Student: The target is a protein containing a cytochrome c domain, and the binder is a nanobody, each numbered sequentially along its chain.

Target: MNKKVVAVLALALAGAAVWWTQNRQDSSGTGEPIVQVAVPSSLSPMAEQGKAAFDANCASCHGPTGSGRDGLAPPLIHKIYEPSHHSDMAFTLAVRQGVRAHHWRFGNMAPVDGVSDTSIKAITSYIRELQRANGIQ

Starting nanobody: EVQLVESGGGLVQAGGSLGLSCSASGLTDDILVMGWYRQAPGKQREFVARIDFLGGTNYADTVKGRFTISRDNAKNTVYLQMNSLKPEDTAVYYCSSLVMSGSTYWGQGTLVTVSS

Folding the sequences together gives this model.
Amino acid sequence: MNKKVVAVLALALAGAAVWWTQNRQDSSGTGEPIVQVAVPSSLSPMAEQGKAAFDANCASCHGPTGSGRDGLAPPLIHKIYEPSHHSDMAFTLAVRQGVRAHHWRFGNMAPVDGVSDTSIKAITSYIRELQRANGIQ
Amino acid sequence: EVQLVESGGGLVQAGGSLGLSCSASGLTDDILVMGWYRQAPGKQREFVARIDFLGGTNYADTVKGRFTISRDNAKNTVYLQMNSLKPEDTAVYYCSSLVMSGSTYWGQGTLVTVSS
């Protein structure tokens, strides 16, 4: 790798990070977990696969445990997303189509490309197991 | 209109205790987090304690072991029990609430003065 290219990329990333933190002046958007999620001692095999896919595709905004991240994305471990109010298909639609913000300070959620239907089902299984471990059914 | 109202501030001797409360009203959204911040004269507002809707708590290092945050879910009310108070705890204490839409609301503040 050309050292000048690496240096330029590093400076760009550092500049973007500094700009991002400084331009969040009207929120307490620190990127920190919004809620503390109890993580079960073990996950089903499907949920283990889902955790890996979630880490790769979702966790940068929602946190590795679906805790939400301050100023970035809401928690997925919330009663609004329980099965009776938010079907497994609704998670699939969110991944495929994104979510438009309506009275929503977190902003729109963009579609997430490159995630297979099998991976979406596994991701959903992971979130459901975390929800149950936190009293959300 | 959303309103956060703090109460319980006052004058207390060093080593003493004081309990603060904050009630939220007018919310159209679920509360994710309630918390306490404080601002001493000439200083920036600093984090004190927070409690999320799952019951998880976080404290600033300067108050760990002395302050306890708790919440009454039915009343949308958060409490801060402050023990072993020190003169450096003197500040205006502000309540905050982060709601599901991502908005944060602030109270007007209550003054706590700790005399030596």

Where is the site?

Tutor: Mostly on target loops: P33 to V37, D70 to Y81, and W104 to F106, with helix residue N134 nearby. All structures and binding effects here are computed predictions, not experimental measurements.

Student: The starting nanobody is our working design. What does D52T do in the first trial?

Tutor: Predicted binding is much weaker. D52, in CDR2, lies against target V35 and hydrogen-bonds to the backbone of target Q36. The variant cannot be placed reliably; threonine, shorter in reach and branched, probably cannot stand in for the carboxylate.

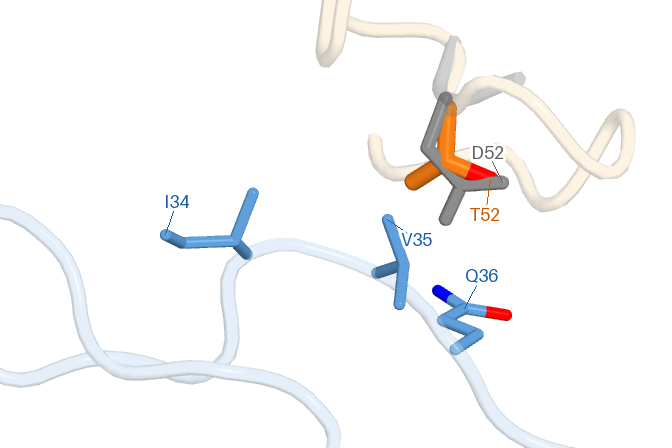
D52T overlaid on the earlier pose near target V35 and Q36, with old side chains gray, new ones orange and target residues blue. Throughout, dashed lines are the polar contacts of just the one model drawn; the text counts only contacts that most of the models share.

Student: What about R50A/G56L, both in CDR2?

Tutor: The predicted effect is strongly negative. R50 hydrogen-bonds to the backbone of target I34, which alanine's side chain cannot do, and G56 skims target Q36, where leucine might crowd. With no dependable pose, either could be responsible.

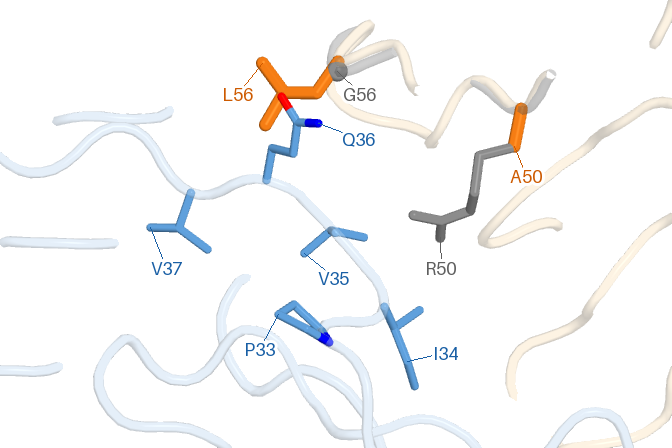
R50A/G56L overlaid on the earlier pose near target I34 and Q36.

Student: And T57I/N58K, further along CDR2?

Tutor: It is predicted to bind more tightly and becomes the working design. I57 keeps threonine's hydrogen bond to target Q36, which uses the binder's backbone. K58 gives up asparagine's bond to Q36, while binder M100 gains contact with target P75. These contacts don't clearly explain the gain.

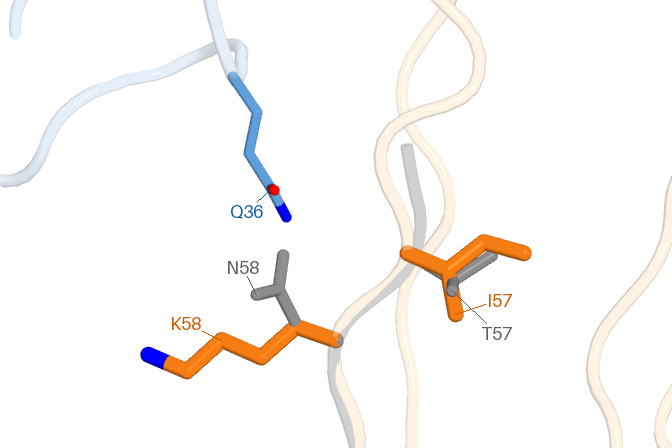
T57I/N58K near target Q36, with the old binder overlaid on the new pose.

Student: How does R50V fare?

Tutor: It underperforms in silico. Valine loses arginine's hydrogen bond to the backbone of target I34 and finds no lasting contact instead. This lone mutation suggests that arginine's long reach and donor groups matter.

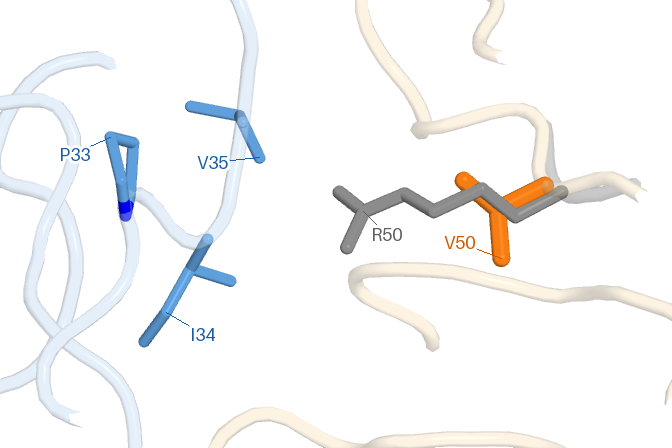
R50V near target P33, I34 and V35.

Student: What happens with D30R/S101I?

Tutor: The pair is predicted to be very damaging. D30, in CDR1, rests against target H78. S101, in CDR3, touches target W104 and bonds backbone to backbone with target R105. Branched isoleucine might disturb that pairing, but the pose is uncertain and the charge reversal could also contribute.

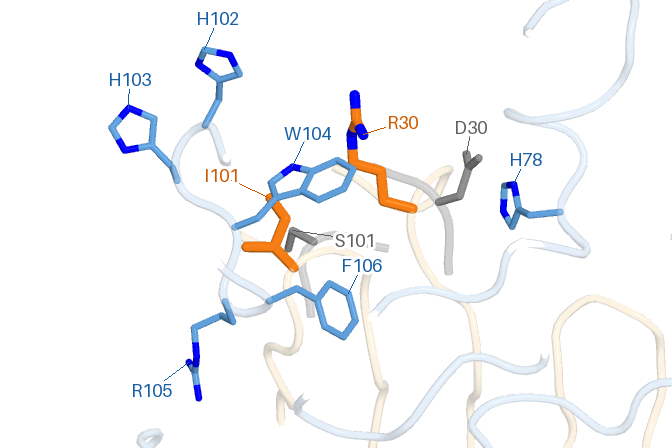
D30R/S101I overlaid on the earlier pose near target H78, W104 and R105.

Student: And F53S, in CDR2?

Tutor: Predicted binding is stronger, so it joins the working design. Phenylalanine sits against target V35 and H78, which serine only grazes. Binder L32 now reaches target H78 and binder L54 reaches target I77, although the V33 and M100 contacts with target I34 and P75, respectively, fade. Removing the ring may let the neighbouring leucines settle closer.

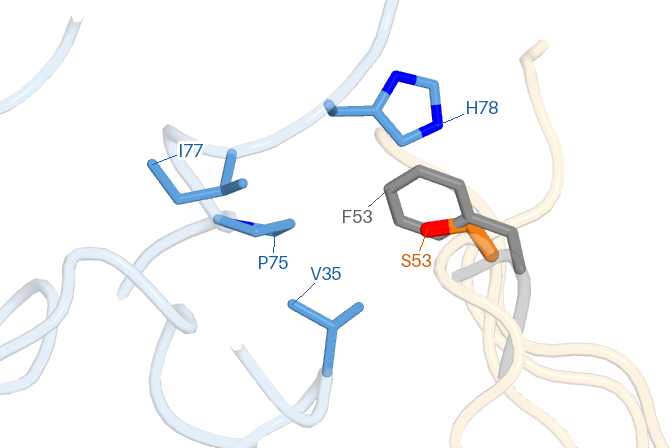
F53S near target V35, I77 and H78.

Student: What does L32Q/S103A do?

Tutor: It is predicted to bind far more weakly, with no trustworthy pose. L32, in CDR1, nestles against target I34, P75 and H78, whereas S103, in CDR3, merely brushes target R105. A polar amide on that largely hydrophobic patch is the likelier problem.

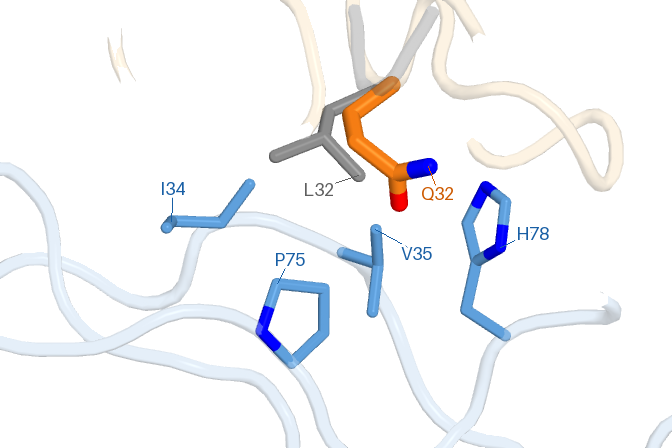
L32Q overlaid on the earlier pose near target I34, P75 and H78.

Student: How about S101R/G102A in CDR3?

Tutor: The predicted effect is heavily negative. S101's contact with target W104 and its backbone bonds to target R105 and F106 disappear, and arginine meets target H103 instead. A102, like glycine, hardly engages, while binder L98 gains target R105. The larger residues may pull the backbones apart.

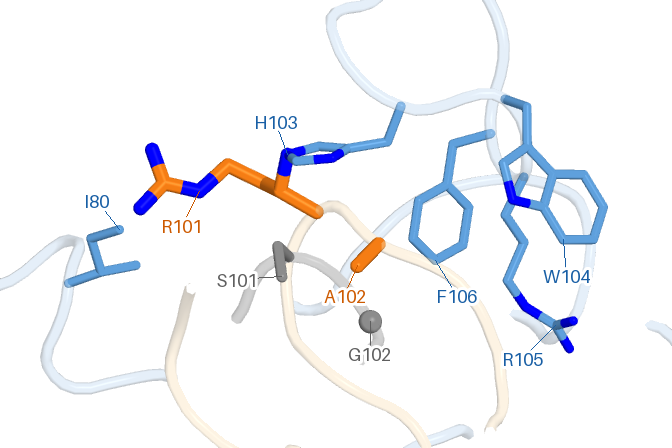
S101R/G102A near target H103, W104, R105 and F106.

Student: And L98W, also in CDR3?

Tutor: It underperforms badly in silico. Leucine only skims target I34 and D70, while tryptophan presses against both and target R105. The added contacts don't explain the loss, though the bulky ring may strain the fit.

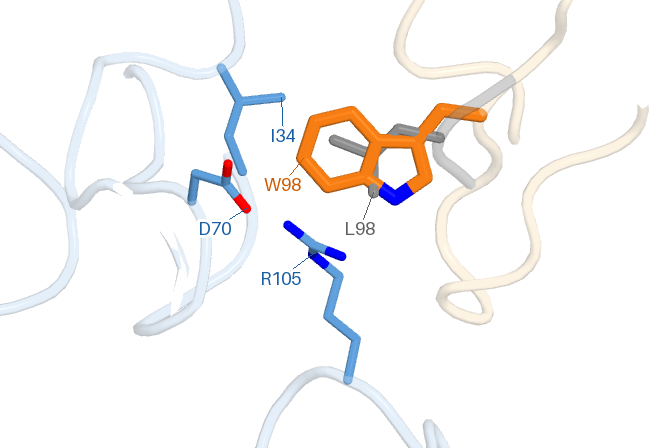
L98W near target I34, D70 and R105.

Student: What comes of D30Q/S103D?

Tutor: The pair is predicted to be advantageous and enters the working design. Q30 trades aspartate's contact with target H78 for a light touch on target I80, and binder M100 gains target P74. D103 might complement the positive charge of target R105, but it stays as marginal as serine, without a salt bridge. Neither mutation can be credited alone.

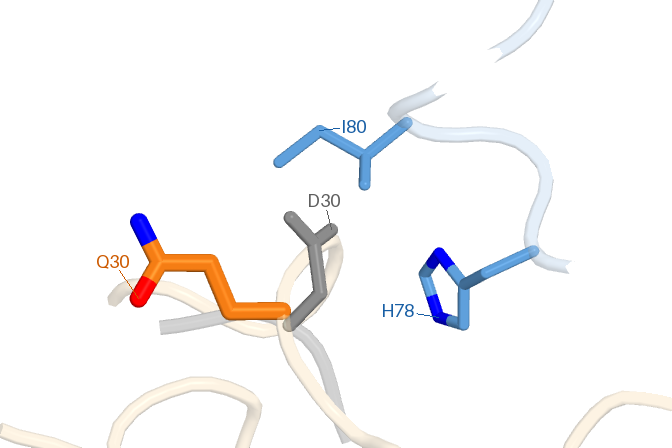
D30Q near target H78 and I80.

Student: What about V33W/L98V?

Tutor: Predicted binding is far weaker. In CDR1, W33 only grazes target I34, as valine does, and V98 loses leucine's faint contacts. Binder Q30 gains target H78 and binder R50 bonds to the backbone of target P33, but binder L32 loses H78. The interface seems rearranged to no benefit.

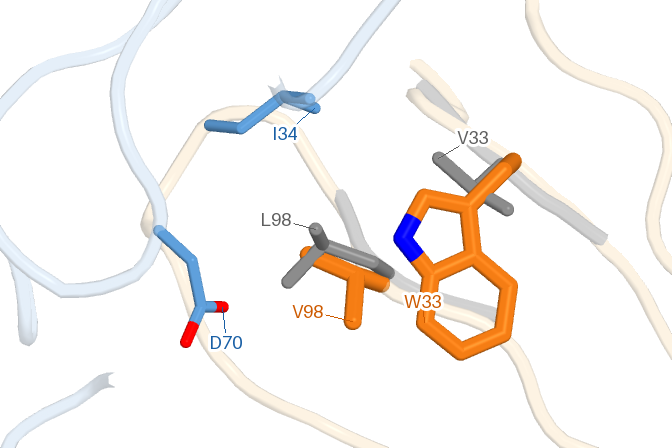
V33W/L98V near target I34 and D70.

Student: And L32F/K58E?

Tutor: It is predicted to be highly damaging. F32 keeps leucine's contacts and adds target P74, but binder M100 loses target P74, H78 and Y81. Position 58 has no stable contact before or after. The ring may displace methionine, though the charge reversal could matter too.

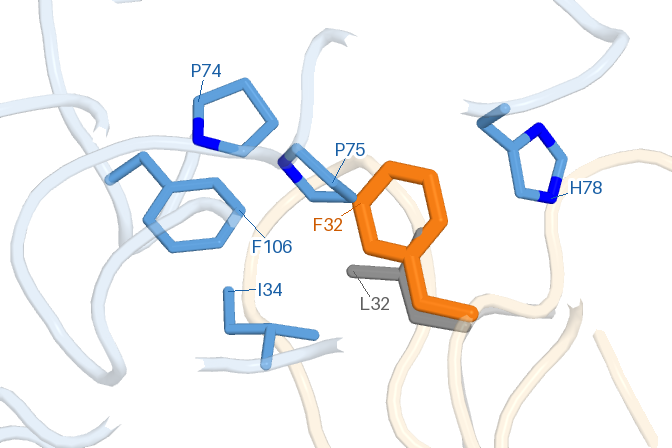
L32F near target I34, P74, P75 and H78.

Student: How does S101F do?

Tutor: It is predicted to bind much more weakly. Phenylalanine touches target I80, abandoning serine's backbone bonds to target R105 and F106. Both it and binder M100 lose target W104. Binder L32 and L98 pick up F106 and R105, respectively, evidently without compensating. This single mutation suggests that backbone pairing needs a small residue here.

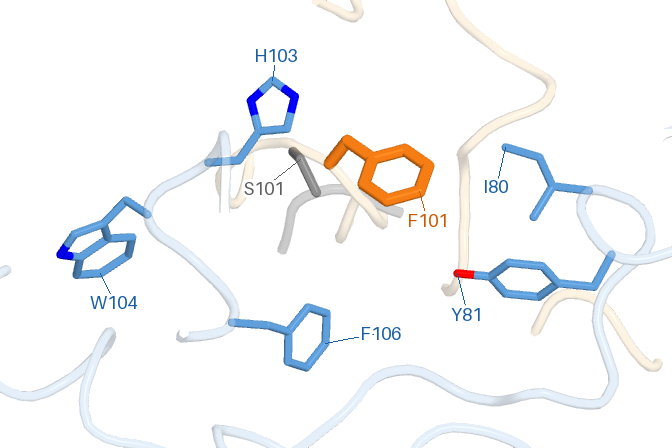
S101F near target I80, W104 and F106.

Student: What about L54W/K58F in CDR2?

Tutor: The predicted effect is severely negative. L54 fits among target V35, V37, I77 and N134, while K58 has no regular partner. Tryptophan may be too large for that niche, but this is tentative with paired mutations and an unresolved pose.

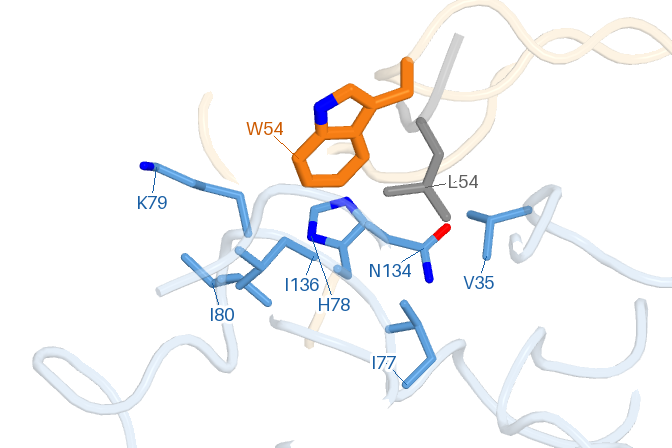
L54W near target V35, I77 and N134.

Student: And L54N/S101Y?

Tutor: It greatly underperforms in silico. N54 keeps target V35 and hydrogen-bonds to the backbone of target Q36 and I77, but gives up leucine's wider packing, and binder I57 loses its bond to Q36. Y101 touches target I80 and W104 without serine's backbone bonds. Given S101F, tyrosine might account for much of the loss.

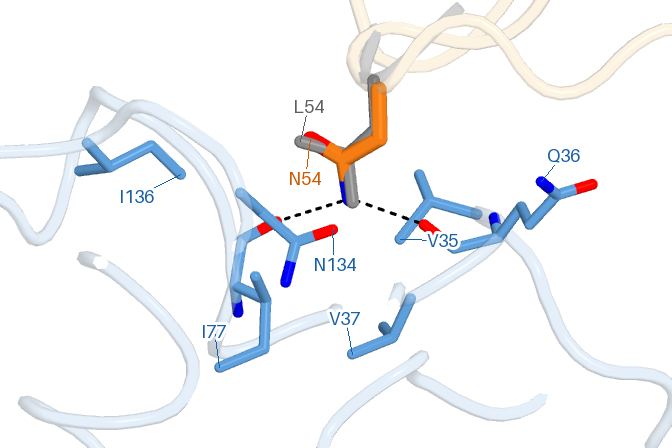
L54N near target V35, Q36 and I77.

Student: What does L32A/K58R do?

Tutor: Predicted binding is considerably weaker. Alanine retains only traces of leucine's contacts, and the binder shifts. R58 gains a salt bridge with target E32 and binder V33 meets target I34, but binder M100 loses target P74 and W104, and binder S101 its bond to target F106. Leucine probably helps hold the binder in register.

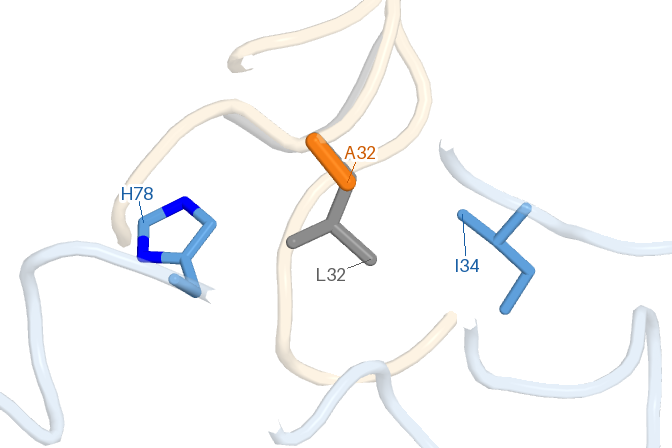
L32A near target I34 and H78, with the old binder overlaid on the new pose.

Student: How about I57L/G102W?

Tutor: It is predicted to be very damaging, and its placement is unreliable. I57 bonds through its backbone to target Q36, which leucine could in principle preserve. G102 skims target R105 and F106, where tryptophan may lack room, though neither mutation is tested alone.

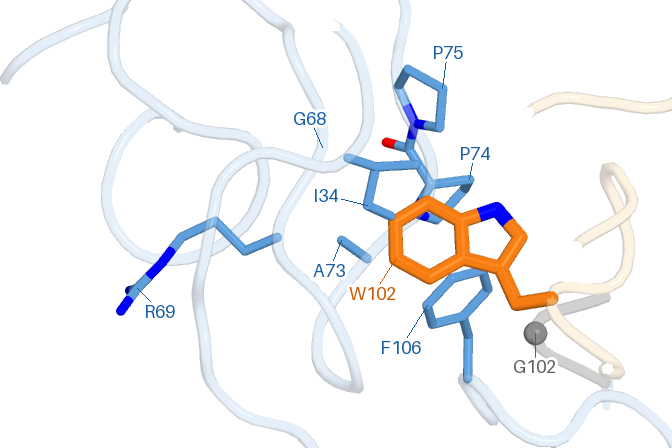
G102W overlaid on the earlier pose near target P74, P75 and F106.

Student: And L54R/I57L?

Tutor: It is predicted to bind far more weakly, without a credible pose. Arginine would bring charge into leucine's mostly hydrophobic niche by target V35, V37 and I77. A cost from I57L, beside target Q36, cannot be excluded.

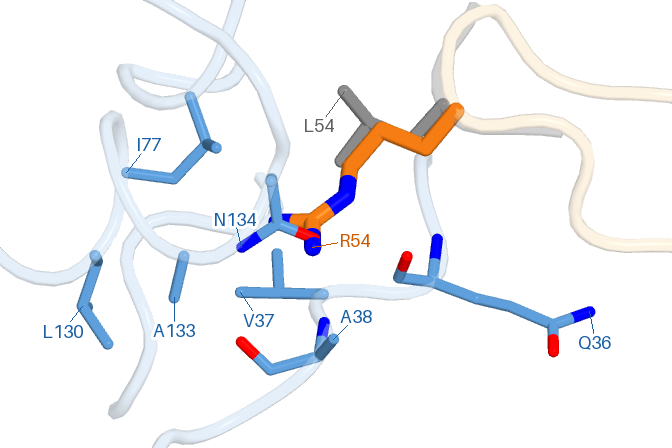
L54R overlaid on the earlier pose near target V37, I77 and N134.

Student: Which design is best overall?

Tutor: The one carrying D30Q/F53S/T57I/N58K/S103D. Its predicted binding is much stronger than the starting nanobody's, and its interface is modelled with confidence.

Final nanobody: EVQLVESGGGLVQAGGSLGLSCSASGLTDQILVMGWYRQAPGKQREFVARIDSLGGIKYADTVKGRFTISRDNAKNTVYLQMNSLKPEDTAVYYCSSLVMSGDTYWGQGTLVTVSS

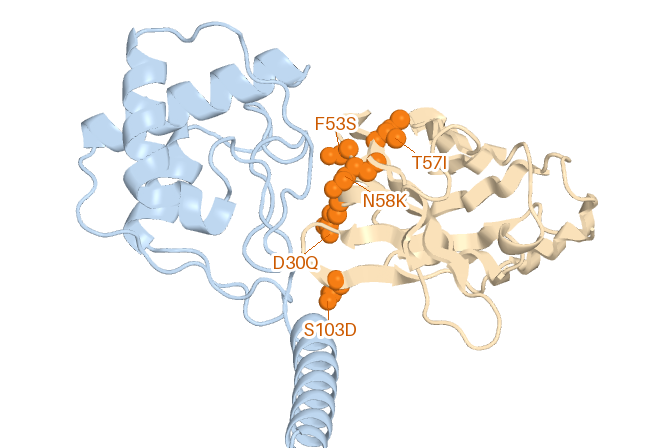
The final complex, with the target pale blue, the binder pale orange and side chains that differ from the start as orange spheres.

Student: So what does this target want from a binder?

Tutor: The predictions favor hydrogen bonds to its exposed backbone. Binder R50 and D52 supply suitable polar side chains for target I34 and Q36, and a small S101 lets the binder's backbone pair with target R105 and F106. The backbones of binder I57 and I31 add bonds to target Q36 and H78.

They also favor medium-sized hydrophobic side chains: binder L32 against target I34, P75 and H78; binder L54 among target V35, V37, I77 and N134; and binder M100, never varied, against target P74, H78, Y81 and W104. Serine is preferred to phenylalanine at binder position 53.

On the binder, the predictions argue against replacing R50 or D52 and against bulk at 98 or 101. Less certainly, since these mutations come in pairs, they disfavor enlarging V33 or G102 and changing the size or polarity of L32 or L54.